What makes a nanobody a better binder of the HTH luxR-type domain?

The target is the HTH luxR-type domain-containing protein from the Terrabacteria group.

Target sequence: MGRSLSQREIEILRHVALGETSKEIAIALGIGERTVNWHIGKAFHKLGAGSRAEAVALAMEQGIVRRPHDSRTEP

Starting nanobody, the first reference: EVQLVESGGGLVQPGGSLRLSCAASGFTFSNYFMSWVRQAPGKGLEWVSYITDDGAYINYADSVKGRFTISRDNSKNTLYLQMNSLRAEDTASYYCARPSGGRLGADVWGQGTLVTVSS

Residues are numbered sequentially along each chain. Every structure and every verdict on binding here is computed, taken from modelled complexes and how favorable their interfaces look, and none is measured.

Trial 1. I'm tempted to drop Phe33Met + Arg103Asn from the panel. Would that mean missing a better binder? In the reference, Phe33 in CDR1 packs on the target's Phe44, Ala49, Gly50, Ser51 and Arg52, and its backbone hydrogen-bonds with that of Gly50. Arg103 in CDR3 has no lasting contact with the target.

Prediction: No, drop it; binding is expected to decline sharply. The model finds no dependable placement for this variant, so no new contacts can be described. Methionine lacks phenylalanine's flat ring and may fill the same space less well, though the two substitutions were not separated. The reference stays as it was.

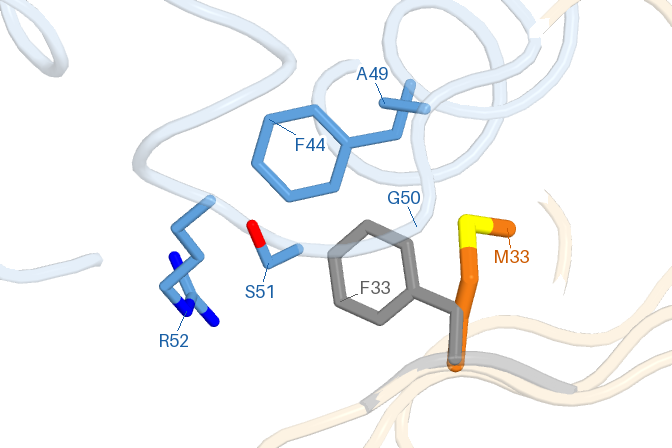
Phe33Met laid onto the earlier design's pose, with the old side chain gray, the new one orange and target residues Phe44, Ala49, Gly50, Ser51 and Arg52 in blue. The close-ups each come from a single predicted structure, whose polar contacts are dashed; the discussion ignores those that don't recur across predictions.

Trial 2. Relative to the reference, is the Tyr50Phe + Tyr57Arg variant a tighter or a looser binder of the target? Both positions are in CDR2. The side chain of Tyr50 hydrogen-bonds to the backbone of the target's Phe44, and the residue also packs on Ala49 and His45. Tyr57 lies against Trp38, Gly41, Lys42 and His45.

Prediction: Looser. The modelled complex is too uncertain to show what Phe50 and Arg57 touch. Phenylalanine has no hydroxyl with which to keep Tyr50's hydrogen bond, and arginine brings positive charge near Lys42; either could contribute. The reference is unchanged.

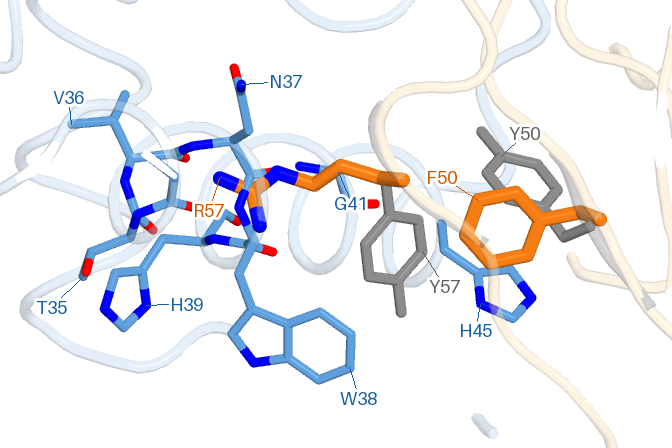
Tyr57Arg and Tyr50Phe laid onto the earlier design's pose, near target residues Asn37, Trp38, Gly41 and His45.

Trial 3. I would like to ask, if you don't mind, whether Thr52Ser + Ser100Arg + Arg103Ile is bad news for the binding of the nanobody. Thr52 in CDR2 only grazes the target's Gly41 and Phe44. Ser100 in CDR3 hydrogen-bonds to Glu54, while Arg103 again has no lasting partner.

Prediction: Yes, it's very bad news, with a large predicted loss. No trustworthy arrangement of the complex emerges. Arginine is far bulkier than serine and may not fit at position 100, but three substitutions arrive together and the cause stays open. The reference is kept.

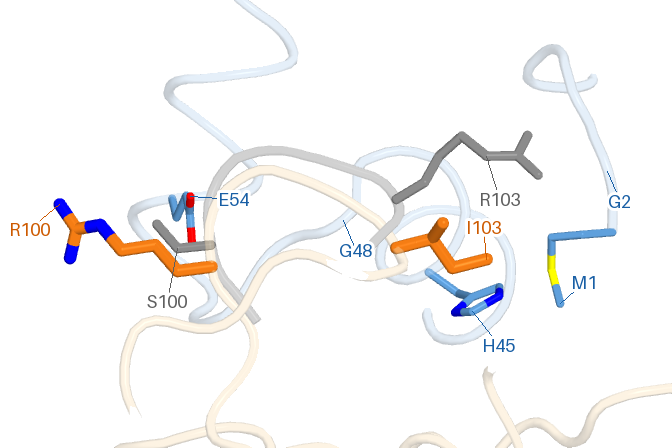
Ser100Arg and Arg103Ile, shown with target residues His45, Gly48 and Glu54.

Trial 4. Is the interaction with the target likely to be reinforced by Tyr50Ser + Gly101Ser? Tyr50 offers its side-chain hydrogen bond to the backbone of Phe44 and its packing on Ala49 and His45. Gly101, in CDR3, uses its backbone to hydrogen-bond to Glu54.

Prediction: No, likely undermined, and severely. The model cannot settle where the nanobody sits. Serine is much smaller than tyrosine and has no ring to lay against Ala49 and His45, a plausible reason, although Gly101Ser may share the blame. The reference does not move.

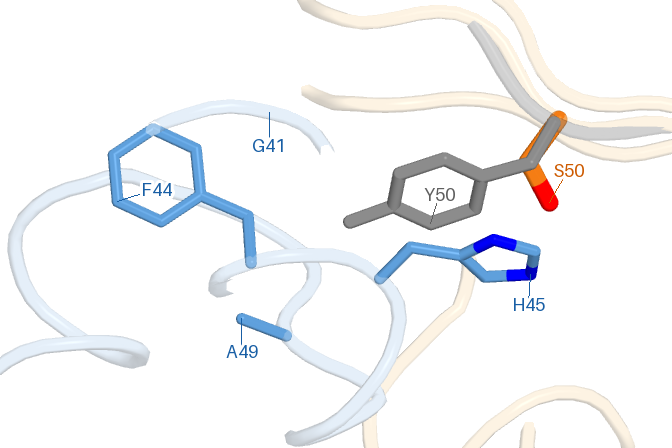
Tyr50Ser laid onto the earlier design's pose, near target residues Gly41, Phe44, His45 and Ala49.

Trial 5. Relative to the reference, would Asn31Arg + Thr52Ile be expected to raise or lower binding to the target? Asn31 in CDR1 lightly touches Gly50 and Ser51 of the target, and Thr52 in CDR2 lightly touches Gly41 and Phe44.

Prediction: Raise it, most likely, and by a large margin. Yet the contacts barely change: Arg31 still only brushes Gly50 and Ser51, Ile52 adds a light touch on Arg52, and Tyr57 no longer packs on His45. These differences do not explain so large a gain. Both substitutions are carried forward into the new reference.

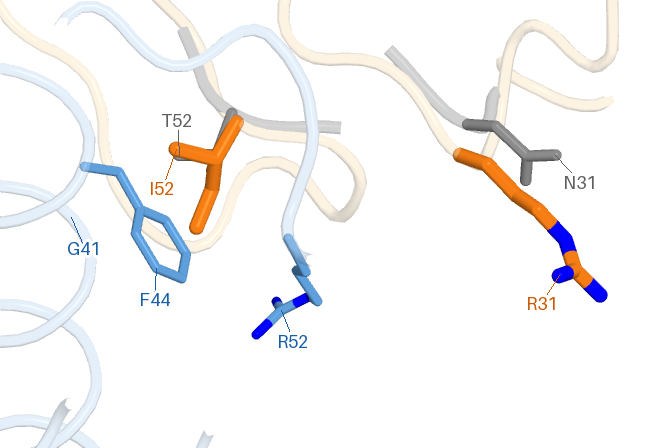
Thr52Ile and Asn31Arg, with target residues Gly41, Phe44 and Arg52.

Trial 6. I'm tempted to drop Phe33Pro + Asp53Asn + Pro99Arg from the panel. Would that mean missing a better binder? Phe33 keeps its packing from Phe44 to Arg52 and its backbone bond with Gly50. Asp53 in CDR2 now packs on the target's Arg52 and forms a salt bridge with it. Pro99 in CDR3 makes slight contact with Gly48, Ala49, Gly50 and Glu54.

Prediction: No, drop it; binding is predicted to fall steeply. The pose is too unreliable to read. Asparagine carries no charge, so the salt bridge from position 53 cannot survive, but the trial cannot say which of the three substitutions matters most. The reference remains.

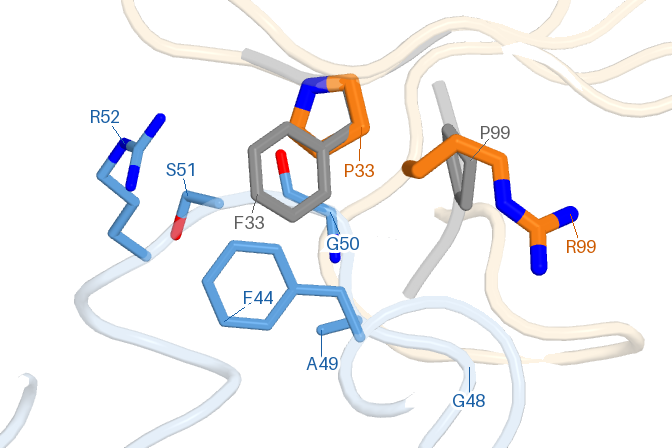
Phe33Pro and Pro99Arg laid onto the earlier design's pose, near target residues Phe44, Gly48, Ala49, Gly50, Ser51 and Arg52.

Trial 7. Relative to the reference, is the Tyr57Phe + Gly102Phe variant a tighter or a looser binder of the target? Tyr57 packs on Trp38, Gly41 and Lys42. Gly102, in CDR3, has no steady contact with the target.

Prediction: Tighter. Phe57 keeps all three of Tyr57's contacts, while Phe102 packs on Glu54, Ala57, Leu58 and Glu61. Nearby, the nanobody's Asn59 gains a hydrogen bond to His45, and Pro99 now packs on Ala49 and pairs backbone to backbone with Gly50. The likely benefit is a large nonpolar side chain covering Ala57 and Leu58 where glycine had none. Both substitutions join the reference.

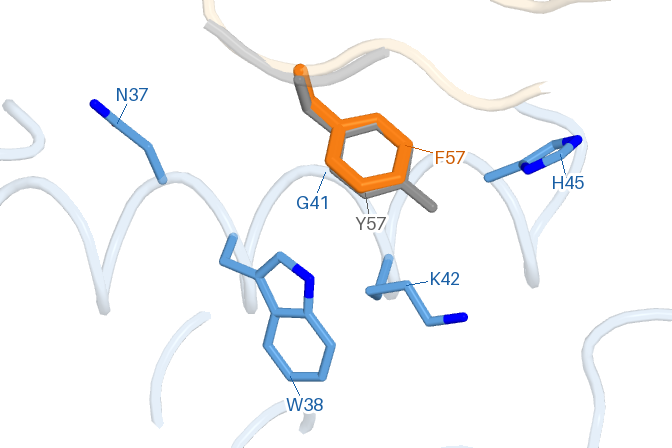
Tyr57Phe, with target residues Asn37, Trp38, Gly41, Lys42 and His45.

Trial 8. Would you mind telling me whether Tyr32Phe + Ser100Arg is bad news for the binding of the nanobody? Tyr32 in CDR1 packs on the target's Ser51. Ser100 hydrogen-bonds to Glu54 and, through its backbone, to the backbone of Gly48.

Prediction: Yes, it's bad news, with a large expected drop. Phe32 now merely skims Gly50, and Arg100 packs on Glu54 without keeping Ser100's hydrogen bonds. Phe57 gains packing on His45, but Asp53 stops packing on Arg52, and Pro99 trades its packing on Ala49 and backbone bond with Gly50 for packing on Gly50. Arginine's bulk may be crowding this part of CDR3. The reference stands.

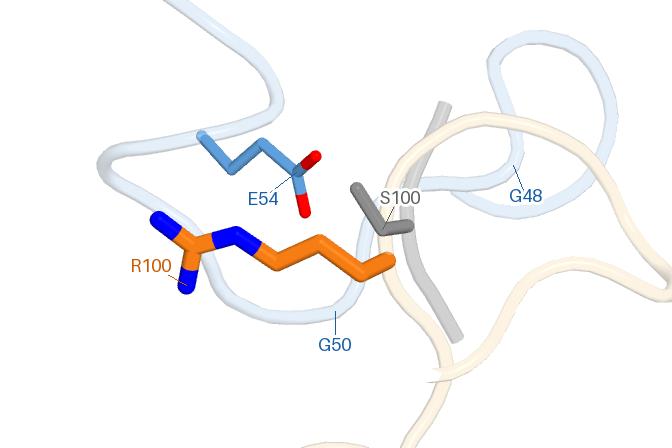
Ser100Arg, with target residues Gly48, Gly50 and Glu54.

Trial 9. Is the interaction with the target likely to be reinforced by Asp54Asn + Ser100Arg? Asp54 in CDR2 forms a salt bridge with the target's Arg52, and Ser100 holds its hydrogen bonds to Glu54 and Gly48.

Prediction: No, likely undermined, by a wide margin. Arg100 does form a salt bridge with Glu54, while Asn54 only lightly touches Arg52. Elsewhere, Tyr50 loses its hydrogen bond to Phe44, and Pro99 loses both its packing on Ala49 and its backbone bond with Gly50. One attractive charge pair apparently does not repay those losses; a side chain as large as arginine may disturb its neighbors. The reference holds.

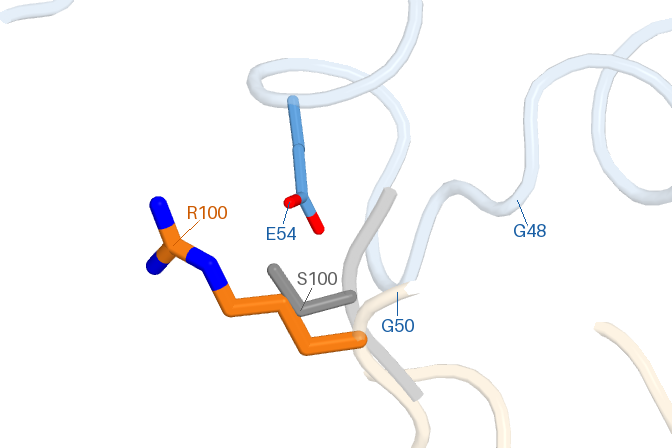
Ser100Arg, with target residues Gly48, Gly50 and Glu54.

Trial 10. Relative to the reference, would Phe33Val + Phe57Met + Gly101Asn be expected to raise or lower binding to the target? Phe33 packs along Phe44 and Ala49 to Arg52, and Phe57 on Trp38, Gly41 and Lys42. Gly101 uses its backbone to bond with Gly48 and Glu54.

Prediction: Lower it, most likely, and greatly. No stable picture of the complex results. Valine and methionine both lack an aromatic ring, so two broad packing surfaces may be lost together, though Gly101Asn could also contribute. The reference is unaltered.

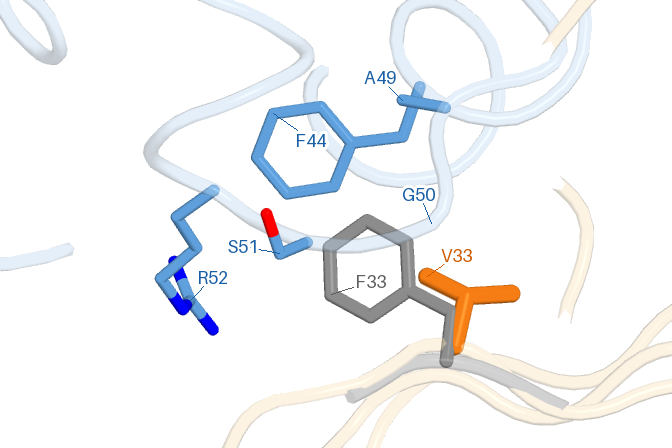
Phe33Val laid onto the earlier design's pose, near target residues Phe44, Ala49, Gly50, Ser51 and Arg52.

Trial 11. I'm tempted to drop Phe57Gln + Phe102His from the panel. Would that mean missing a better binder? Phe57 covers Trp38, Gly41 and Lys42, and Phe102 covers Glu54, Ala57, Leu58 and Glu61.

Prediction: No, drop it; a large decline is expected. The modelled placement is not firm enough to assign contacts. Glutamine and histidine are both more polar than phenylalanine, which probably suits these packing positions less well, but the two effects cannot be told apart. The reference carries on.

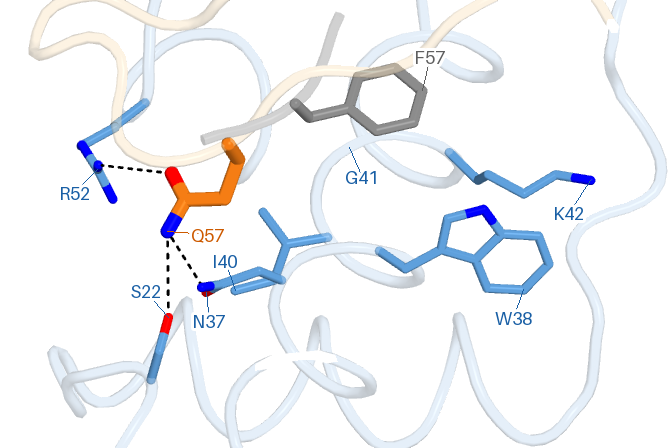
Phe57Gln, with target residues Asn37, Trp38, Gly41 and Lys42 among those drawn.

Trial 12. Relative to the reference, is the Arg31Tyr + Phe33Gln variant a tighter or a looser binder of the target? Arg31 lightly touches Gly50 and Ser51; its CDR1 neighbor Phe33 packs on Phe44, Ala49, Gly50, Ser51 and Arg52.

Prediction: Much looser. The model gives no clear view of either new side chain against the target. Glutamine is polar and has no ring, so it is a poor stand-in for Phe33's packing; the part played by Arg31Tyr is unknown. The reference is retained.

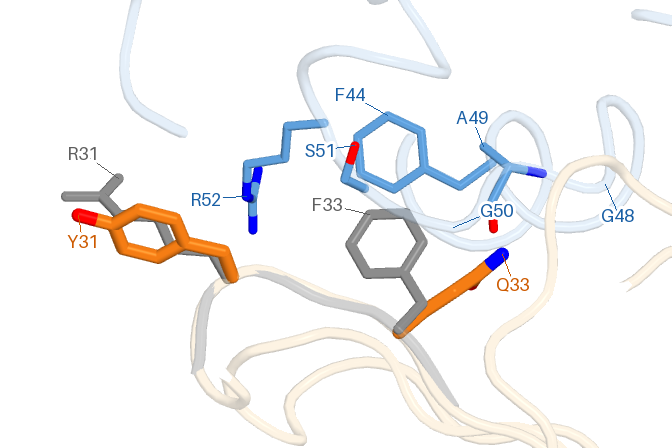
Phe33Gln and Arg31Tyr laid onto the earlier design's pose, near target residues Phe44, Gly48, Ala49, Gly50, Ser51 and Arg52.

Trial 13. May I ask whether Phe33Trp + Asp54Asn is bad news for the binding of the nanobody? Phe33 has the same broad packing and backbone bond with Gly50, and Asp54 has its salt bridge with Arg52.

Prediction: Yes, it's bad news, and the predicted loss is large. The complex cannot be placed with any assurance. Tryptophan is aromatic but larger than phenylalanine, so it may not fit the same space; losing the charge at position 54 is another possible factor. The reference is not replaced.

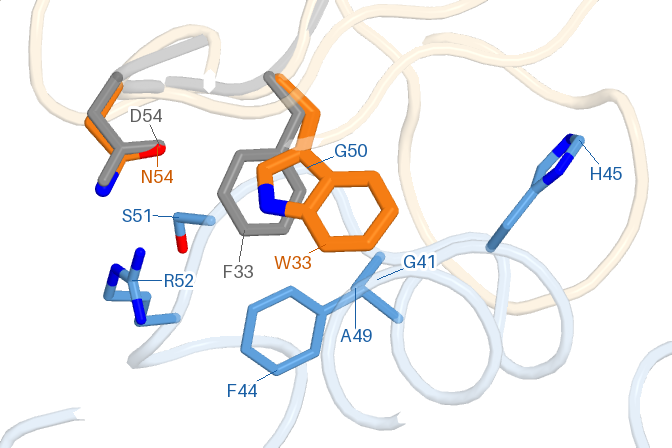
Phe33Trp and Asp54Asn laid onto the earlier design's pose, near target residues Phe44, Ala49, Gly50, Ser51 and Arg52.

Trial 14. Is the interaction with the target likely to be reinforced by Tyr32Phe + Asp54Asn + Leu104Asn? Tyr32 packs on Ser51, Asp54 forms a salt bridge with Arg52, and Leu104 in CDR3 has no steady contact with the target.

Prediction: Yes, likely reinforced. Phe32 still packs on Ser51, Asn54 only grazes Arg52, and Asn104 remains without a steady contact. Ser100 also loses its backbone bond with Gly48. On contacts alone this looks like a small loss, so the predicted gain is unexplained. All three substitutions enter the reference.

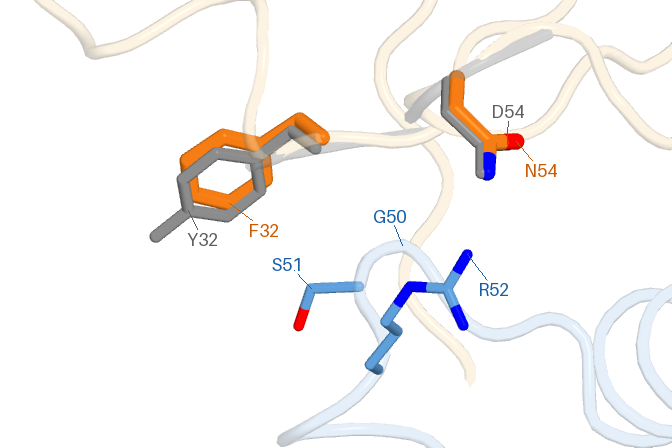
Tyr32Phe and Asp54Asn, with target residues Gly50, Ser51 and Arg52.

Trial 15. Relative to the reference, would Phe57Tyr + Phe102Gly be expected to raise or lower binding to the target? Phe57 packs on Trp38, Gly41 and Lys42. Phe102 packs on Glu54, Ala57, Leu58 and Glu61, and its backbone hydrogen-bonds to Glu54.

Prediction: Lower it, most likely. Tyr57 keeps every contact of Phe57, but Gly102 is left with a faint touch on Glu54, and Pro99 no longer packs on Ala49. Glycine has no side chain to cover Ala57 and Leu58, which probably accounts for much of the loss. The reference stays.

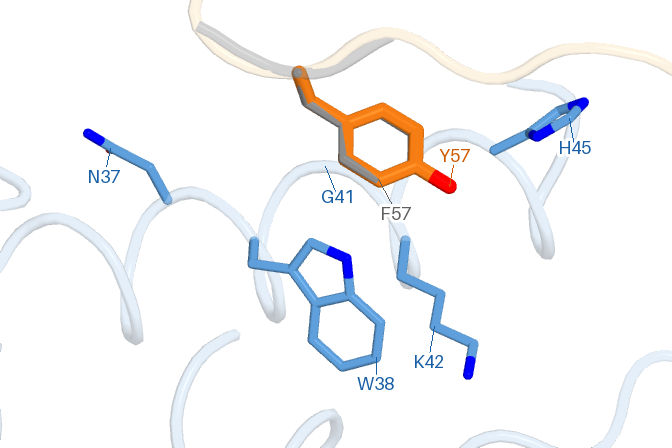
Phe57Tyr, with target residues Asn37, Trp38, Gly41, Lys42 and His45.

Trial 16. I'm tempted to drop Phe33His + Tyr50Trp + Ile52Val from the panel. Would that mean missing a better binder? Phe33 has its usual packing and backbone bond. Tyr50 hydrogen-bonds to the backbone of Phe44 and packs on Phe44, His45 and Ala49, while Ile52 lightly touches Phe44 and Arg52.

Prediction: No, drop it; binding is predicted to weaken greatly. The new contacts cannot be resolved. Histidine is smaller and more polar than phenylalanine, and tryptophan is bulkier than tyrosine, so size and polarity may both be at fault. The reference is kept.

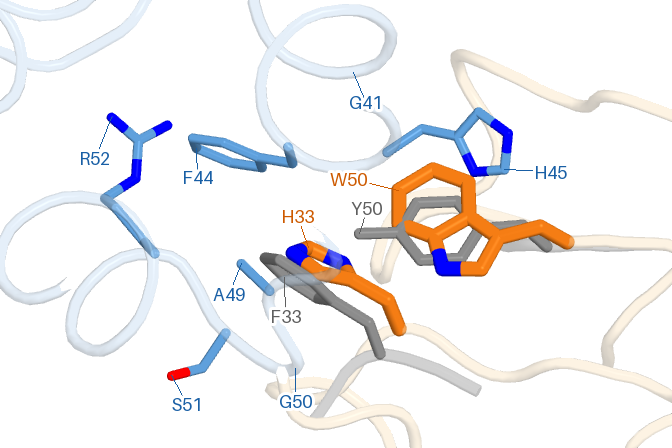
Phe33His and Tyr50Trp, with target residues Phe44, His45, Ala49, Gly50, Ser51 and Arg52 among those drawn.

Trial 17. Relative to the reference, is the Phe33Trp + Gly101Asn variant a tighter or a looser binder of the target? Phe33 packs on the stretch from Ala49 to Arg52 and on Phe44. Gly101 bonds through its backbone to the backbone of Gly48 and to Glu54.

Prediction: Much looser. Again the computed position of the nanobody is not dependable. Both replacements are larger than the originals, which may be too much for closely packed positions, but neither is tested alone. The reference does not change.

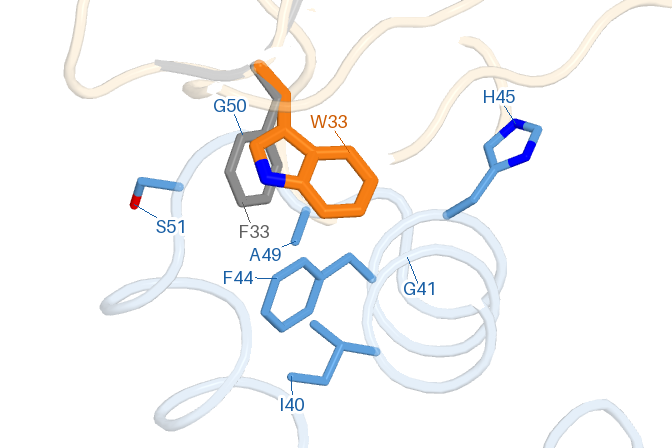
Phe33Trp laid onto the earlier design's pose, near target residues Phe44, His45, Ala49, Gly50 and Ser51.

Trial 18. Could you tell me whether Arg31Asn + Phe57Tyr + Phe102Gly is bad news for the binding of the nanobody? Arg31 lightly touches Gly50 and Ser51, Phe57 packs on Trp38, Gly41 and Lys42, and Phe102 packs on Glu54, Ala57, Leu58 and Glu61 with a backbone bond to Glu54.

Prediction: Yes, it's bad news; binding is expected to fall. Asn31 and Tyr57 preserve the contacts of the residues they replace. Gly102 barely reaches Glu54, and Pro99 loses its packing on Ala49 and its backbone bond with Gly50. The missing Phe102 side chain is again the likeliest reason. The reference is unchanged.

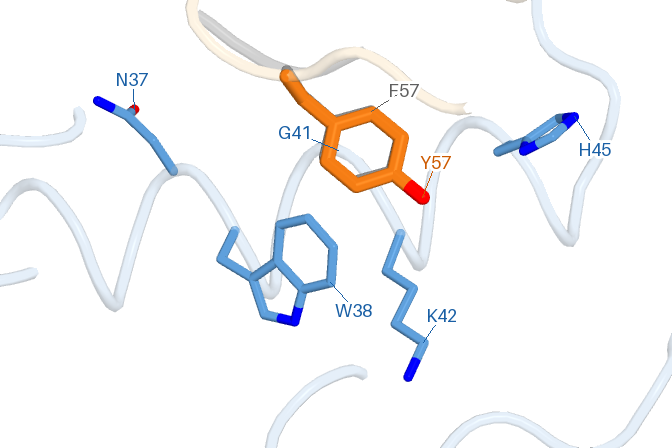
Phe57Tyr, with target residues Asn37, Trp38, Gly41, Lys42 and His45.

The best design overall is the reference set in trial 14. It carries Asn31Arg, Tyr32Phe, Thr52Ile, Asp54Asn, Tyr57Phe, Gly102Phe and Leu104Asn, and is predicted to bind far better than the starting nanobody.

Final sequence: EVQLVESGGGLVQPGGSLRLSCAASGFTFSRFFMSWVRQAPGKGLEWVSYIIDNGAFINYADSVKGRFTISRDNSKNTLYLQMNSLRAEDTASYYCARPSGFRNGADVWGQGTLVTVSS

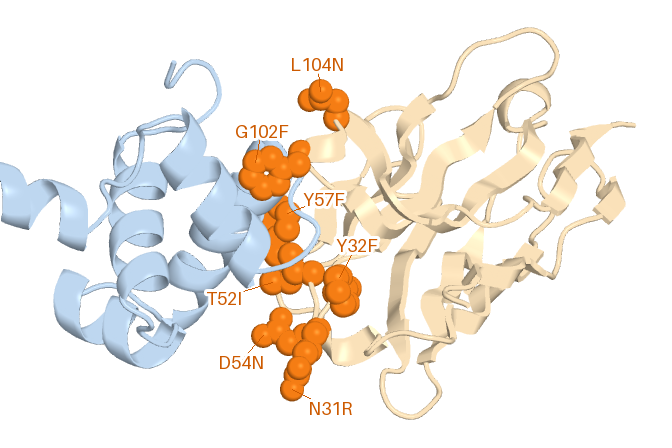
The whole final complex, with the target pale blue, the nanobody pale orange and the side chains that differ from the start as orange spheres.

What does this target want from a binder? The predictions favor aromatic side chains at a few well-placed positions. Phe33 is central, facing Phe44 and the loop from Ala49 to Ser51; every trial that replaces it, whether with a smaller, more polar or larger residue, does much worse, though always alongside other substitutions. Tyr50 combines packing with a hydrogen bond, and no replacement tried there does well. Position 57 wants a ring against Trp38, Gly41 and Lys42: phenylalanine and tyrosine make the same contacts, while arginine, methionine and glutamine appear only in losing combinations. At position 102, a large nonpolar side chain over Ala57 and Leu58 is favored over glycine or histidine.

In CDR3, small residues look best at 100 and 101, next to Gly48 and Glu54. Arginine at 100 accompanies a large loss in each of its three trials, even when it pairs with Glu54. Near the target's Arg52, an acidic Asp53 seems worth keeping, on thin evidence, whereas Asp54 can become asparagine in a winning combination. The gains that came with Arg31, Ile52 and the trial 14 substitutions are not explained by contacts, so they are better treated as leads to test singly than as rules.